# Side-chain swaps in a minibinder against a ribonuclease P protein

The surface the binder covers is a stretch of sheet bordered by helices and loops, with tyrosines and valines set among many arginines and lysines. It belongs to the ribonuclease P protein component of Candidatus Hakubella thermalkaliphila. All structures and binding outcomes described here are computational predictions, and none comes from an experiment.

Target sequence: MPERMVGALKRGREFRRVYREGKSVSDRLLVLYYLKGSAQGISRVGITVGHRVGPAVHRNRVKRLIKESIRSKEGIAKRGYELVVVAKNDSCHRNFREIDQSMDSLLQKARIIPG

Starting binder, a helical design of 69 residues: MTEKEKAEAREDFAYYFALEKEKLLKEGKLSDDYNKKLSESDYDAALDAVLKGGDAKKIVKRLLKKLEV

Co-folded model of the target and the binder:
Amino acid sequence: MPERMVGALKRGREFRRVYREGKSVSDRLLVLYYLKGSAQGISRVGITVGHRVGPAVHRNRVKRLIKESIRSKEGIAKRGYELVVVAKNDSCHRNFREIDQSMDSLLQKARIIPG
Amino acid sequence: MTEKEKAEAREDFAYYFALEKEKLLKEGKLSDDYNKKLSESDYDAALDAVLKGGDAKKIVKRLLKKLEV
Repeated sequence: MPERMVGALKRGREFRRVYREGKSVSDRLLVLYYLKGSAQGISRVGITVGHRVGPAVHRNRVKRLIKESIRSKEGIAKRGYELVVVAKNDSCHRNFREIDQSMDSLLQKARIIPG
Repeated sequence: MTEKEKAEAREDFAYYFALEKEKLLKEGKLSDDYNKKLSESDYDAALDAVLKGGDAKKIVKRLLKKLEV
């Protein structure tokens, strides 16, 4: 792997744990749920794009941009976080820079990356 | 309900849960430790109602109202 990658949340119960037990911050484009895991290990990320965001083509694009933004964050992978990113309606037509700036801002609010 | 329909319902539940929770936090109606007060059984019952066709926004609002300060 070219860099230390975050893992993926794959099971419904893993998403549920983060939604129920995690804290959240949001802005106009995204909601970030976050839960610091008990083990110091590889962070895991789930991405949810609600159907109200738009047609499948747009939802898949938004999901891809979020994945790319998360993969670019050096300080996340080793900190044992469990994260879920929820895309809001306004994310539908945003470019990568806008999504990436939102992700940075939310990660800073959550104190996951430095401000 | 198919697995795809269940997945979409779970996404709707998560979407409205996030939005309503953040609204209430900004309004000062939820404490920062709301997650300690949200029982797993209440959360699962609300999700189950959405999986059975219930309105995700209304169900989430009812769930979170139980936690209002």

Each round makes one or more swaps in the parent, the best design so far, and is compared with it.

## Round 1: Y43->W

With Y43->W in helix 2, the design ranks about the same, so the parent stays. The tyrosine lies against target R16, and the larger tryptophan also reaches target Y19. The site appears to have room for a bigger ring without rewarding it.

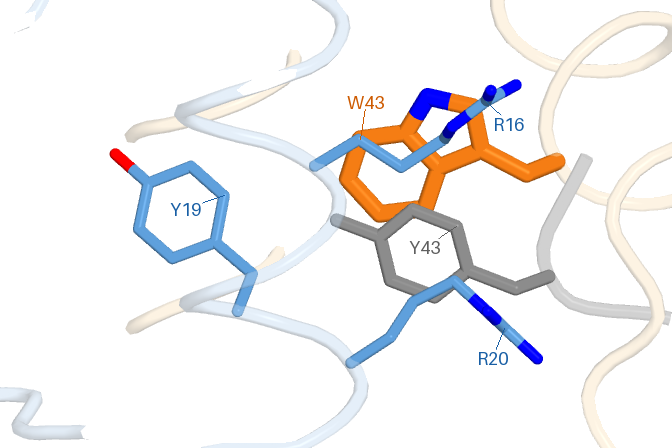
Y43->W beside target R16, Y19 and R20, with the old side chain gray, the new one orange and target residues blue. Here and below, any dashes link polar atoms that lie close in one sampled model; the text counts only contacts that most of the models share.

## Round 2: N35->L

The loop swap N35->L ranks level with the parent and is not kept. Leucine rests on target R20, as asparagine does, and extends to target E21. Extra hydrocarbon probably offers little beside these charged residues.

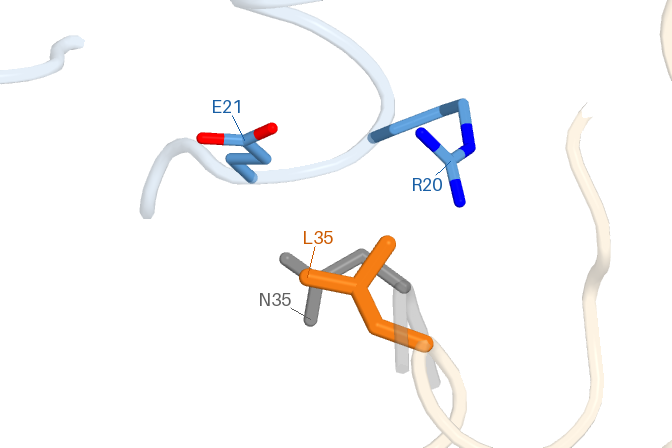
N35->L near target R20 and E21, with the old binder laid onto the new pose.

## Round 3: A14->G

A14->G in helix 1 ranks far better and gives a new parent. Alanine's methyl presses on target Y19, whereas glycine only grazes target Y19 and T48. Elsewhere, binder E40 gains a salt bridge to target R20 while nearing the like-charged target E21, and binder L38 stops packing against that arginine. Glycine usually destabilizes a helix, so the gain suggests that removing the methyl lets the binder seat more favorably.

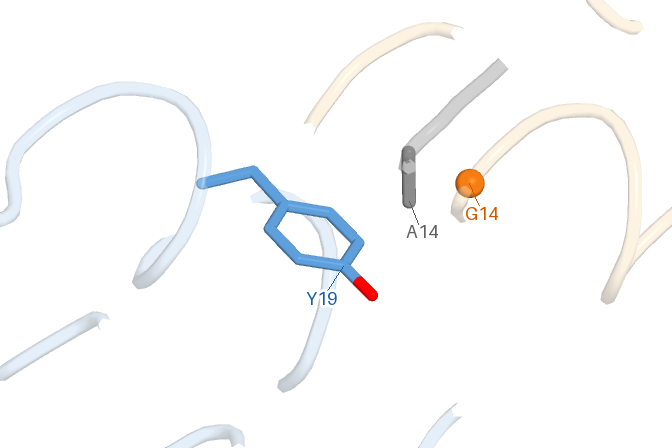
A14->G next to target Y19.

## Round 4: L38->V + E40->Q

Together, L38->V + E40->Q rank worse. In the loop, valine keeps the backbone hydrogen bond to target R20 and adds packing there. In helix 2, neutral glutamine gives up glutamate's salt bridges to target R16 and R20, while binder E11 loses contacts with target T48 and V49. The missing charge is a plausible cause, though the swaps are not separated.

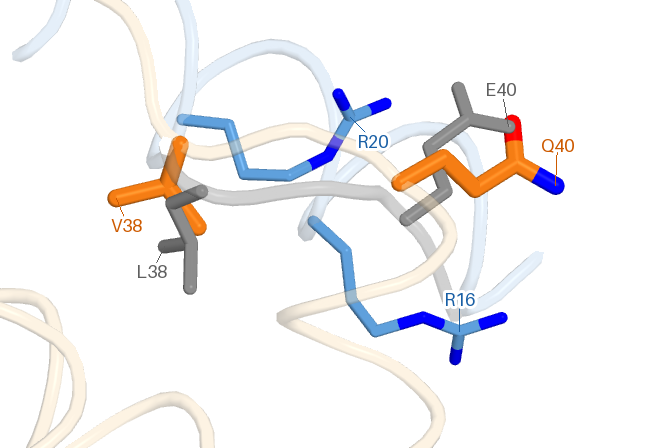
E40->Q and L38->V with target R16 and R20.

## Round 5: E11->R + E40->H + Y43->D

The design carrying E11->R + E40->H + Y43->D ranks worse. Binder E11, in helix 1, touches target T48, hydrogen-bonds to the backbone of target V49 and pairs with target K63. Arginine, carrying the same charge as that lysine, merely brushes T48. Binder D43 takes over the salt bridges to target R16 and R20 that H40 cannot sustain, but at the expense of tyrosine's packing.

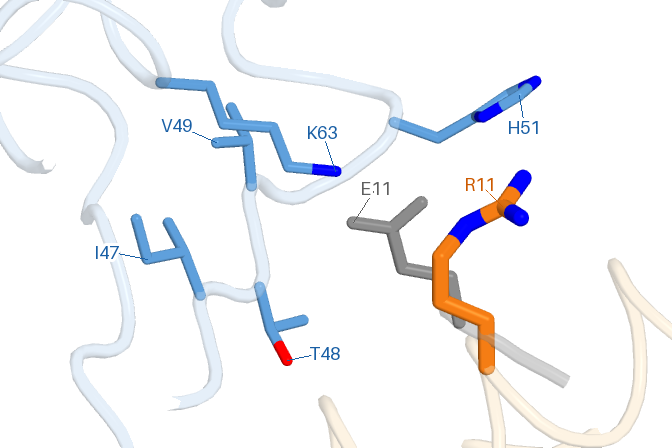
E11->R among target I47, T48, V49, H51 and K63.

## Round 6: A18->G + Y43->F

A18->G + Y43->F ranks worse than the parent. In helix 1, glycine retains the backbone hydrogen bond to target Y33 but loses alanine's packing against target Y19 and Y33. Phenylalanine stays on target R16 and trades target R20 for Y19. The methyl at binder position 18 may fill useful space, although the lost tyrosine hydroxyl could also matter.

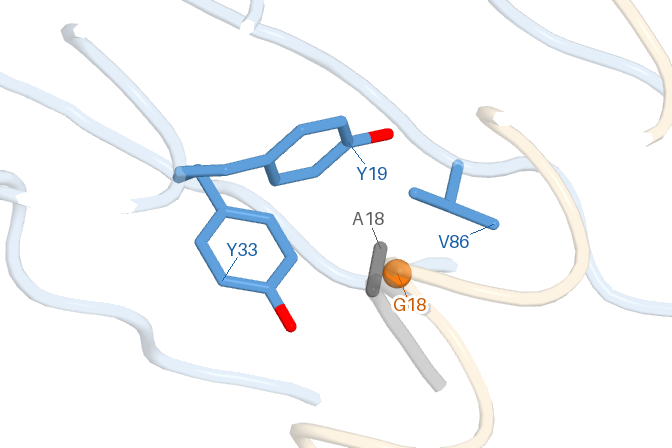
A18->G facing target Y19, Y33 and V86.

## Round 7: R10->E

On its own, R10->E in helix 1 ranks far worse. The arginine has no lasting target contact, and glutamate forms a salt bridge with target R16. Meanwhile, packing disappears between binder E11 and target V49, and between binder Y34 and target R20. These small changes do not readily explain so large a drop.

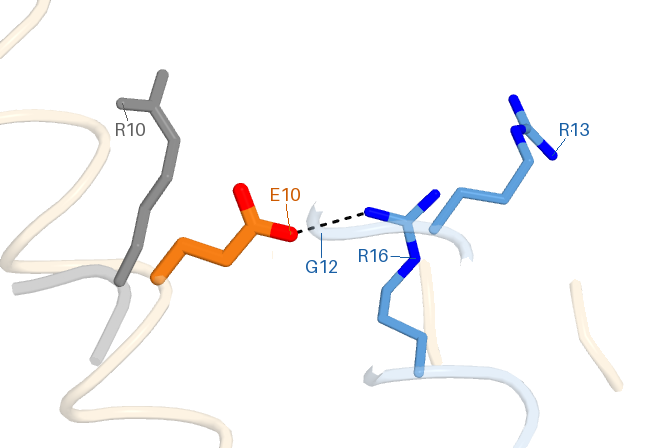
R10->E near target G12, R13 and R16.

## Round 8: E40->H + S41->M

The helix 2 pair E40->H + S41->M ranks worse. Histidine still lies against target R16 and R20, but a hydrogen bond to R20 replaces the salt bridges. Neither serine nor methionine at binder position 41 engages the target steadily. As in rounds 4 and 5, the arginines seem to prefer an acid at binder position 40.

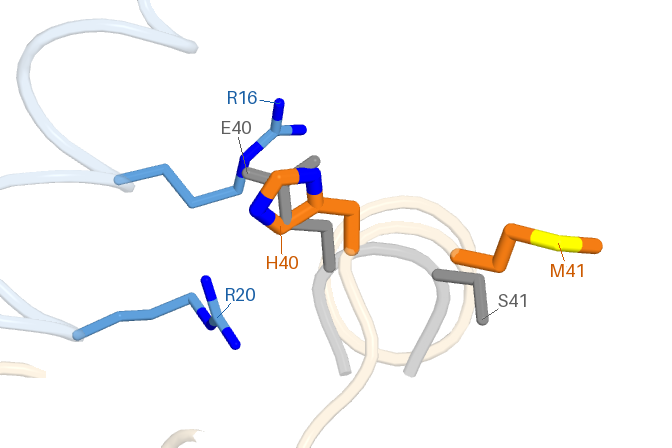
E40->H and S41->M with target R16 and R20.

## Round 9: E11->L + F17->M + D44->E

After E11->L + F17->M + D44->E, the design ranks far worse. Leucine cannot make glutamate's polar links to target K63 and the V49 backbone. Further along helix 1, methionine loses phenylalanine's contact with target Y19 and only skims target Y33. In helix 2, E44 keeps the salt bridge to target R16 without aspartate's packing. Any of these losses could contribute.

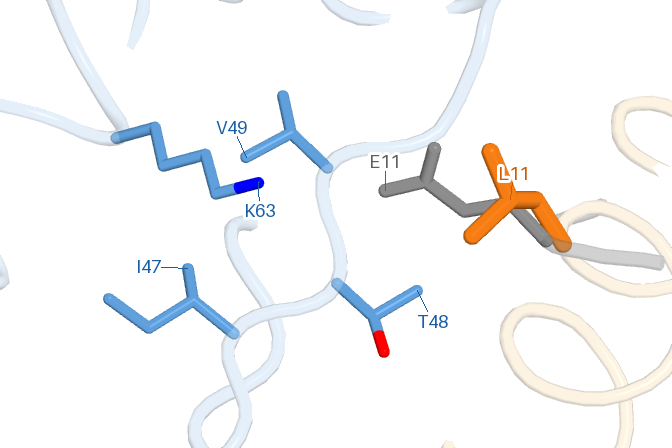
E11->L beside target I47, T48, V49 and K63.

## Round 10: E11->D + L19->M + S39->T

E11->D + L19->M + S39->T ranks better, and all three swaps carry forward. Aspartate loses the hydrogen bond to the target V49 backbone but preserves packing with target T48 and V49 and the salt bridge to target K63. In helix 1, M19 keeps leucine's contact with target K88 and leaves target V86, which binder A18 now meets. Loop position 39 hardly reaches target R20 before or after. The shorter acid may let helix 1 settle differently, but no swap can be credited alone.

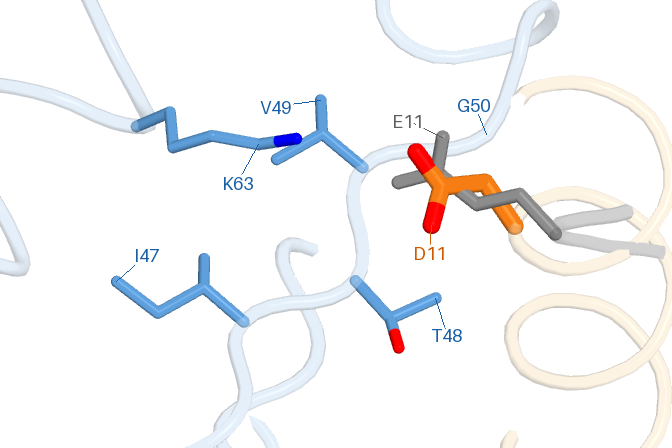
E11->D with target I47, T48, V49, G50 and K63.

## Round 11: L38->V + Y43->I

Against the new parent, L38->V + Y43->I ranks far worse. Valine holds the backbone hydrogen bond to target R20 but loses leucine's packing, and isoleucine lacks tyrosine's contact with target Y19. Binder E40 also lets go of target R20. These smaller, beta-branched side chains may fit the target helix less well.

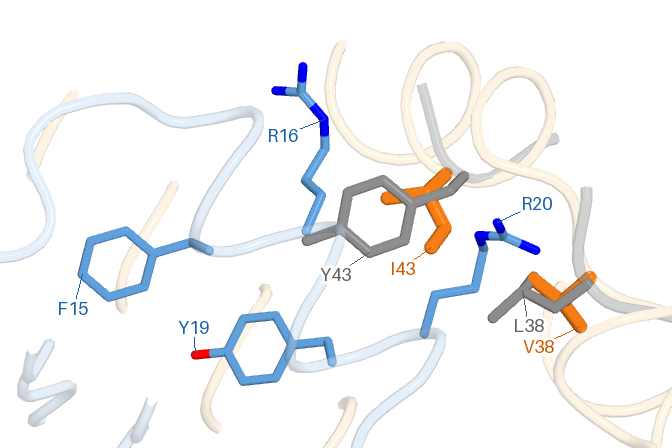
Y43->I and L38->V near target F15, R16, Y19 and R20.

## Round 12: R10->E + K57->E

The combination R10->E + K57->E ranks better and becomes the parent. Where arginine makes no steady contact, E10 lies against target R11 and hydrogen-bonds to the backbone of target G12. Binder A7 also meets R11. Position 57, in helix 3, stays off the target, though a more negative binder may suit this basic surface.

In round 7, the same glutamate pairs with target R16 and fares much worse. Both the parent and the accompanying swap differ here, so either could account for the reversal.

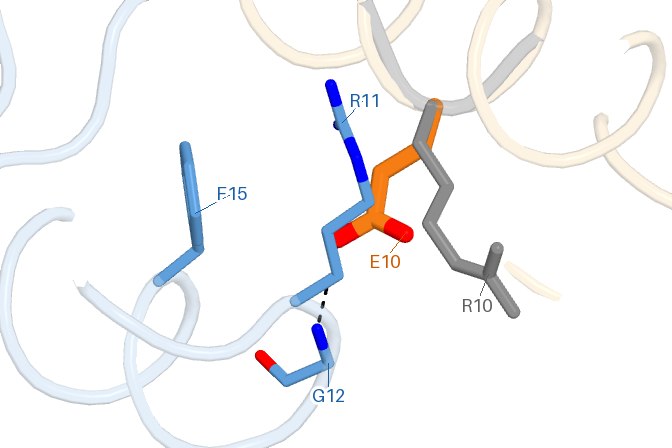
R10->E beside target R11, G12 and F15.

## Round 13: Y15->N + D44->E

With Y15->N + D44->E, the design ranks far worse. The helix 1 tyrosine spans target G50, R52 and V53 and hydrogen-bonds to target N89, whereas the small asparagine offers only a hydrogen bond to target T48. Binder E44 again keeps its salt bridge to target R16 but loses packing. The pose shifts, and binder A7 and E10 leave target R11, suggesting that the ring helps position the helix.

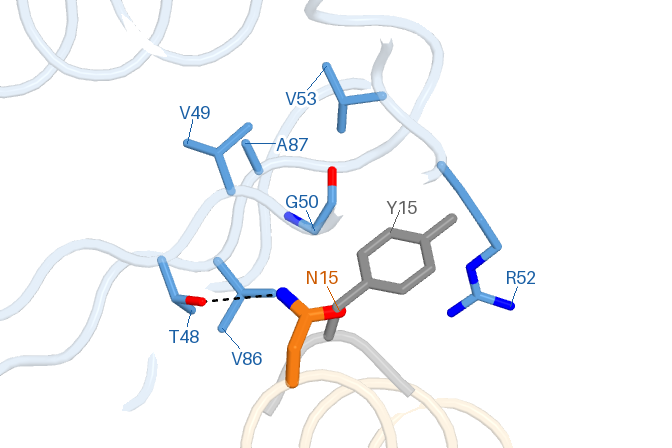
Y15->N among target T48, V49, G50, R52, V53, V86 and A87.

## Round 14: G14->M + L38->W

G14->M + L38->W ranks far worse. Methionine adds contacts with target F15 and Y19 where glycine scarcely touches, and tryptophan engages target R20 much as leucine does. However, binder A7 leaves target R11, and binder E8 loses its salt bridge to target R59. Bulk at position 14 probably displaces helix 1, consistent with round 3.

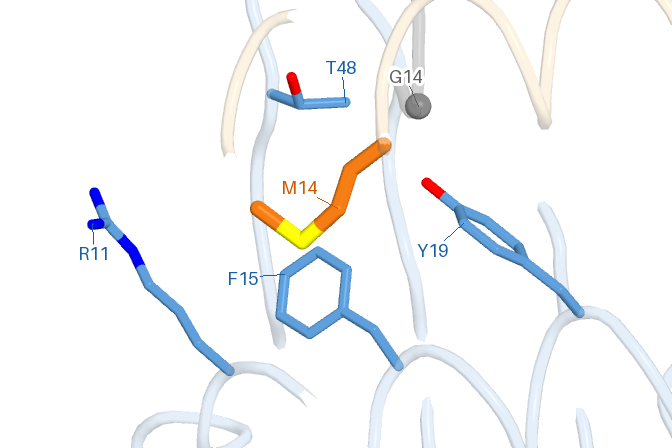
G14->M facing target R11, F15, Y19 and T48.

## Round 15: A7->L + E22->L

The helix 1 swaps A7->L + E22->L rank worse. Despite its size, L7 makes less contact with target R11 than alanine does. Binder L22 meets target V31 and makes a backbone hydrogen bond to target Y33, but sacrifices glutamate's hydrogen bond to target S26 and salt bridge to target K88. The new contacts may be a poor exchange for those links.

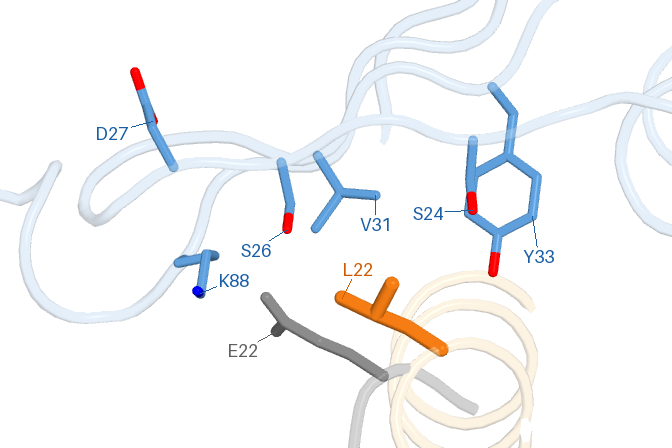
E22->L near target S24, S26, D27, V31, Y33 and K88.

## Round 16: K21->H + Y34->W

K21->H + Y34->W ranks better and is kept. In helix 1, histidine retains lysine's packing against target Y33 and adds a hydrogen bond to it. In the loop, Y34 only brushes target Y19, while tryptophan rests on target R20, and binder N35 gains a hydrogen bond to that arginine's backbone. Broad aromatic rings often pair well with arginine, so either swap may help.

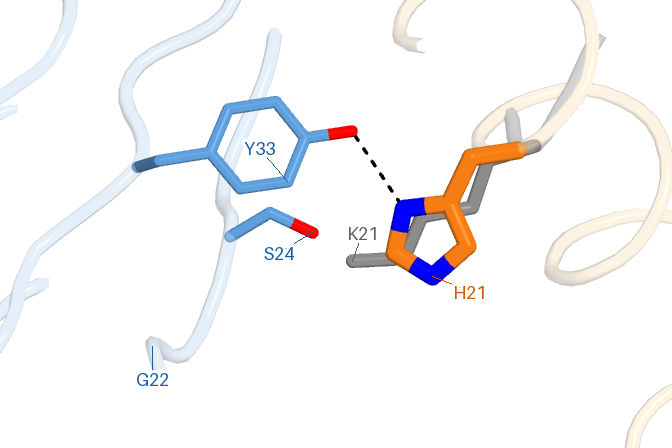
K21->H with target G22, S24 and Y33.

## The resulting design

The round 16 design is the best overall. It carries R10->E + E11->D + A14->G + L19->M + K21->H + Y34->W + S39->T + K57->E, ranks far better than the start and has a confidently predicted interface.

Final sequence: MTEKEKAEAEDDFGYYFAMEHEKLLKEGKLSDDWNKKLTESDYDAALDAVLKGGDAEKIVKRLLKKLEV

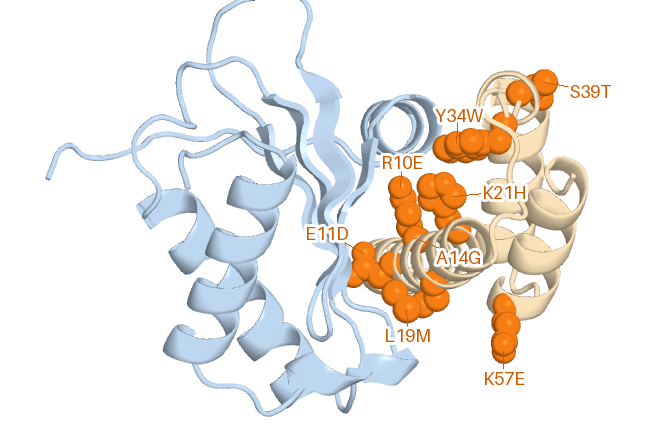
The final complex, with the target pale blue, the binder pale orange and side chains that differ from the start as orange spheres.

## What this target wants

Along binder helix 1, the predictions favor glycine at 14, the only gain traced to a single swap. They also favor acids at 11 and 22 for target K63 and K88, tyrosine at 15 across target G50 to V53, and F17, A18 and H21 around target Y33. Glutamate at 10 depends on context.

In the loop and helix 2, the predictions favor surrounding target R16 and R20 with acids at 40 and 44, aromatic rings at 34 and 43, and leucine at 38.

Designs rank worse when they add bulk at 14, shrink 15 or 18, remove the ring at 17 or 43, or drop the negative charge at 11, 22 or 40. Those changes all come with other swaps, so each is a likely liability for predicted binding rather than an isolated cause.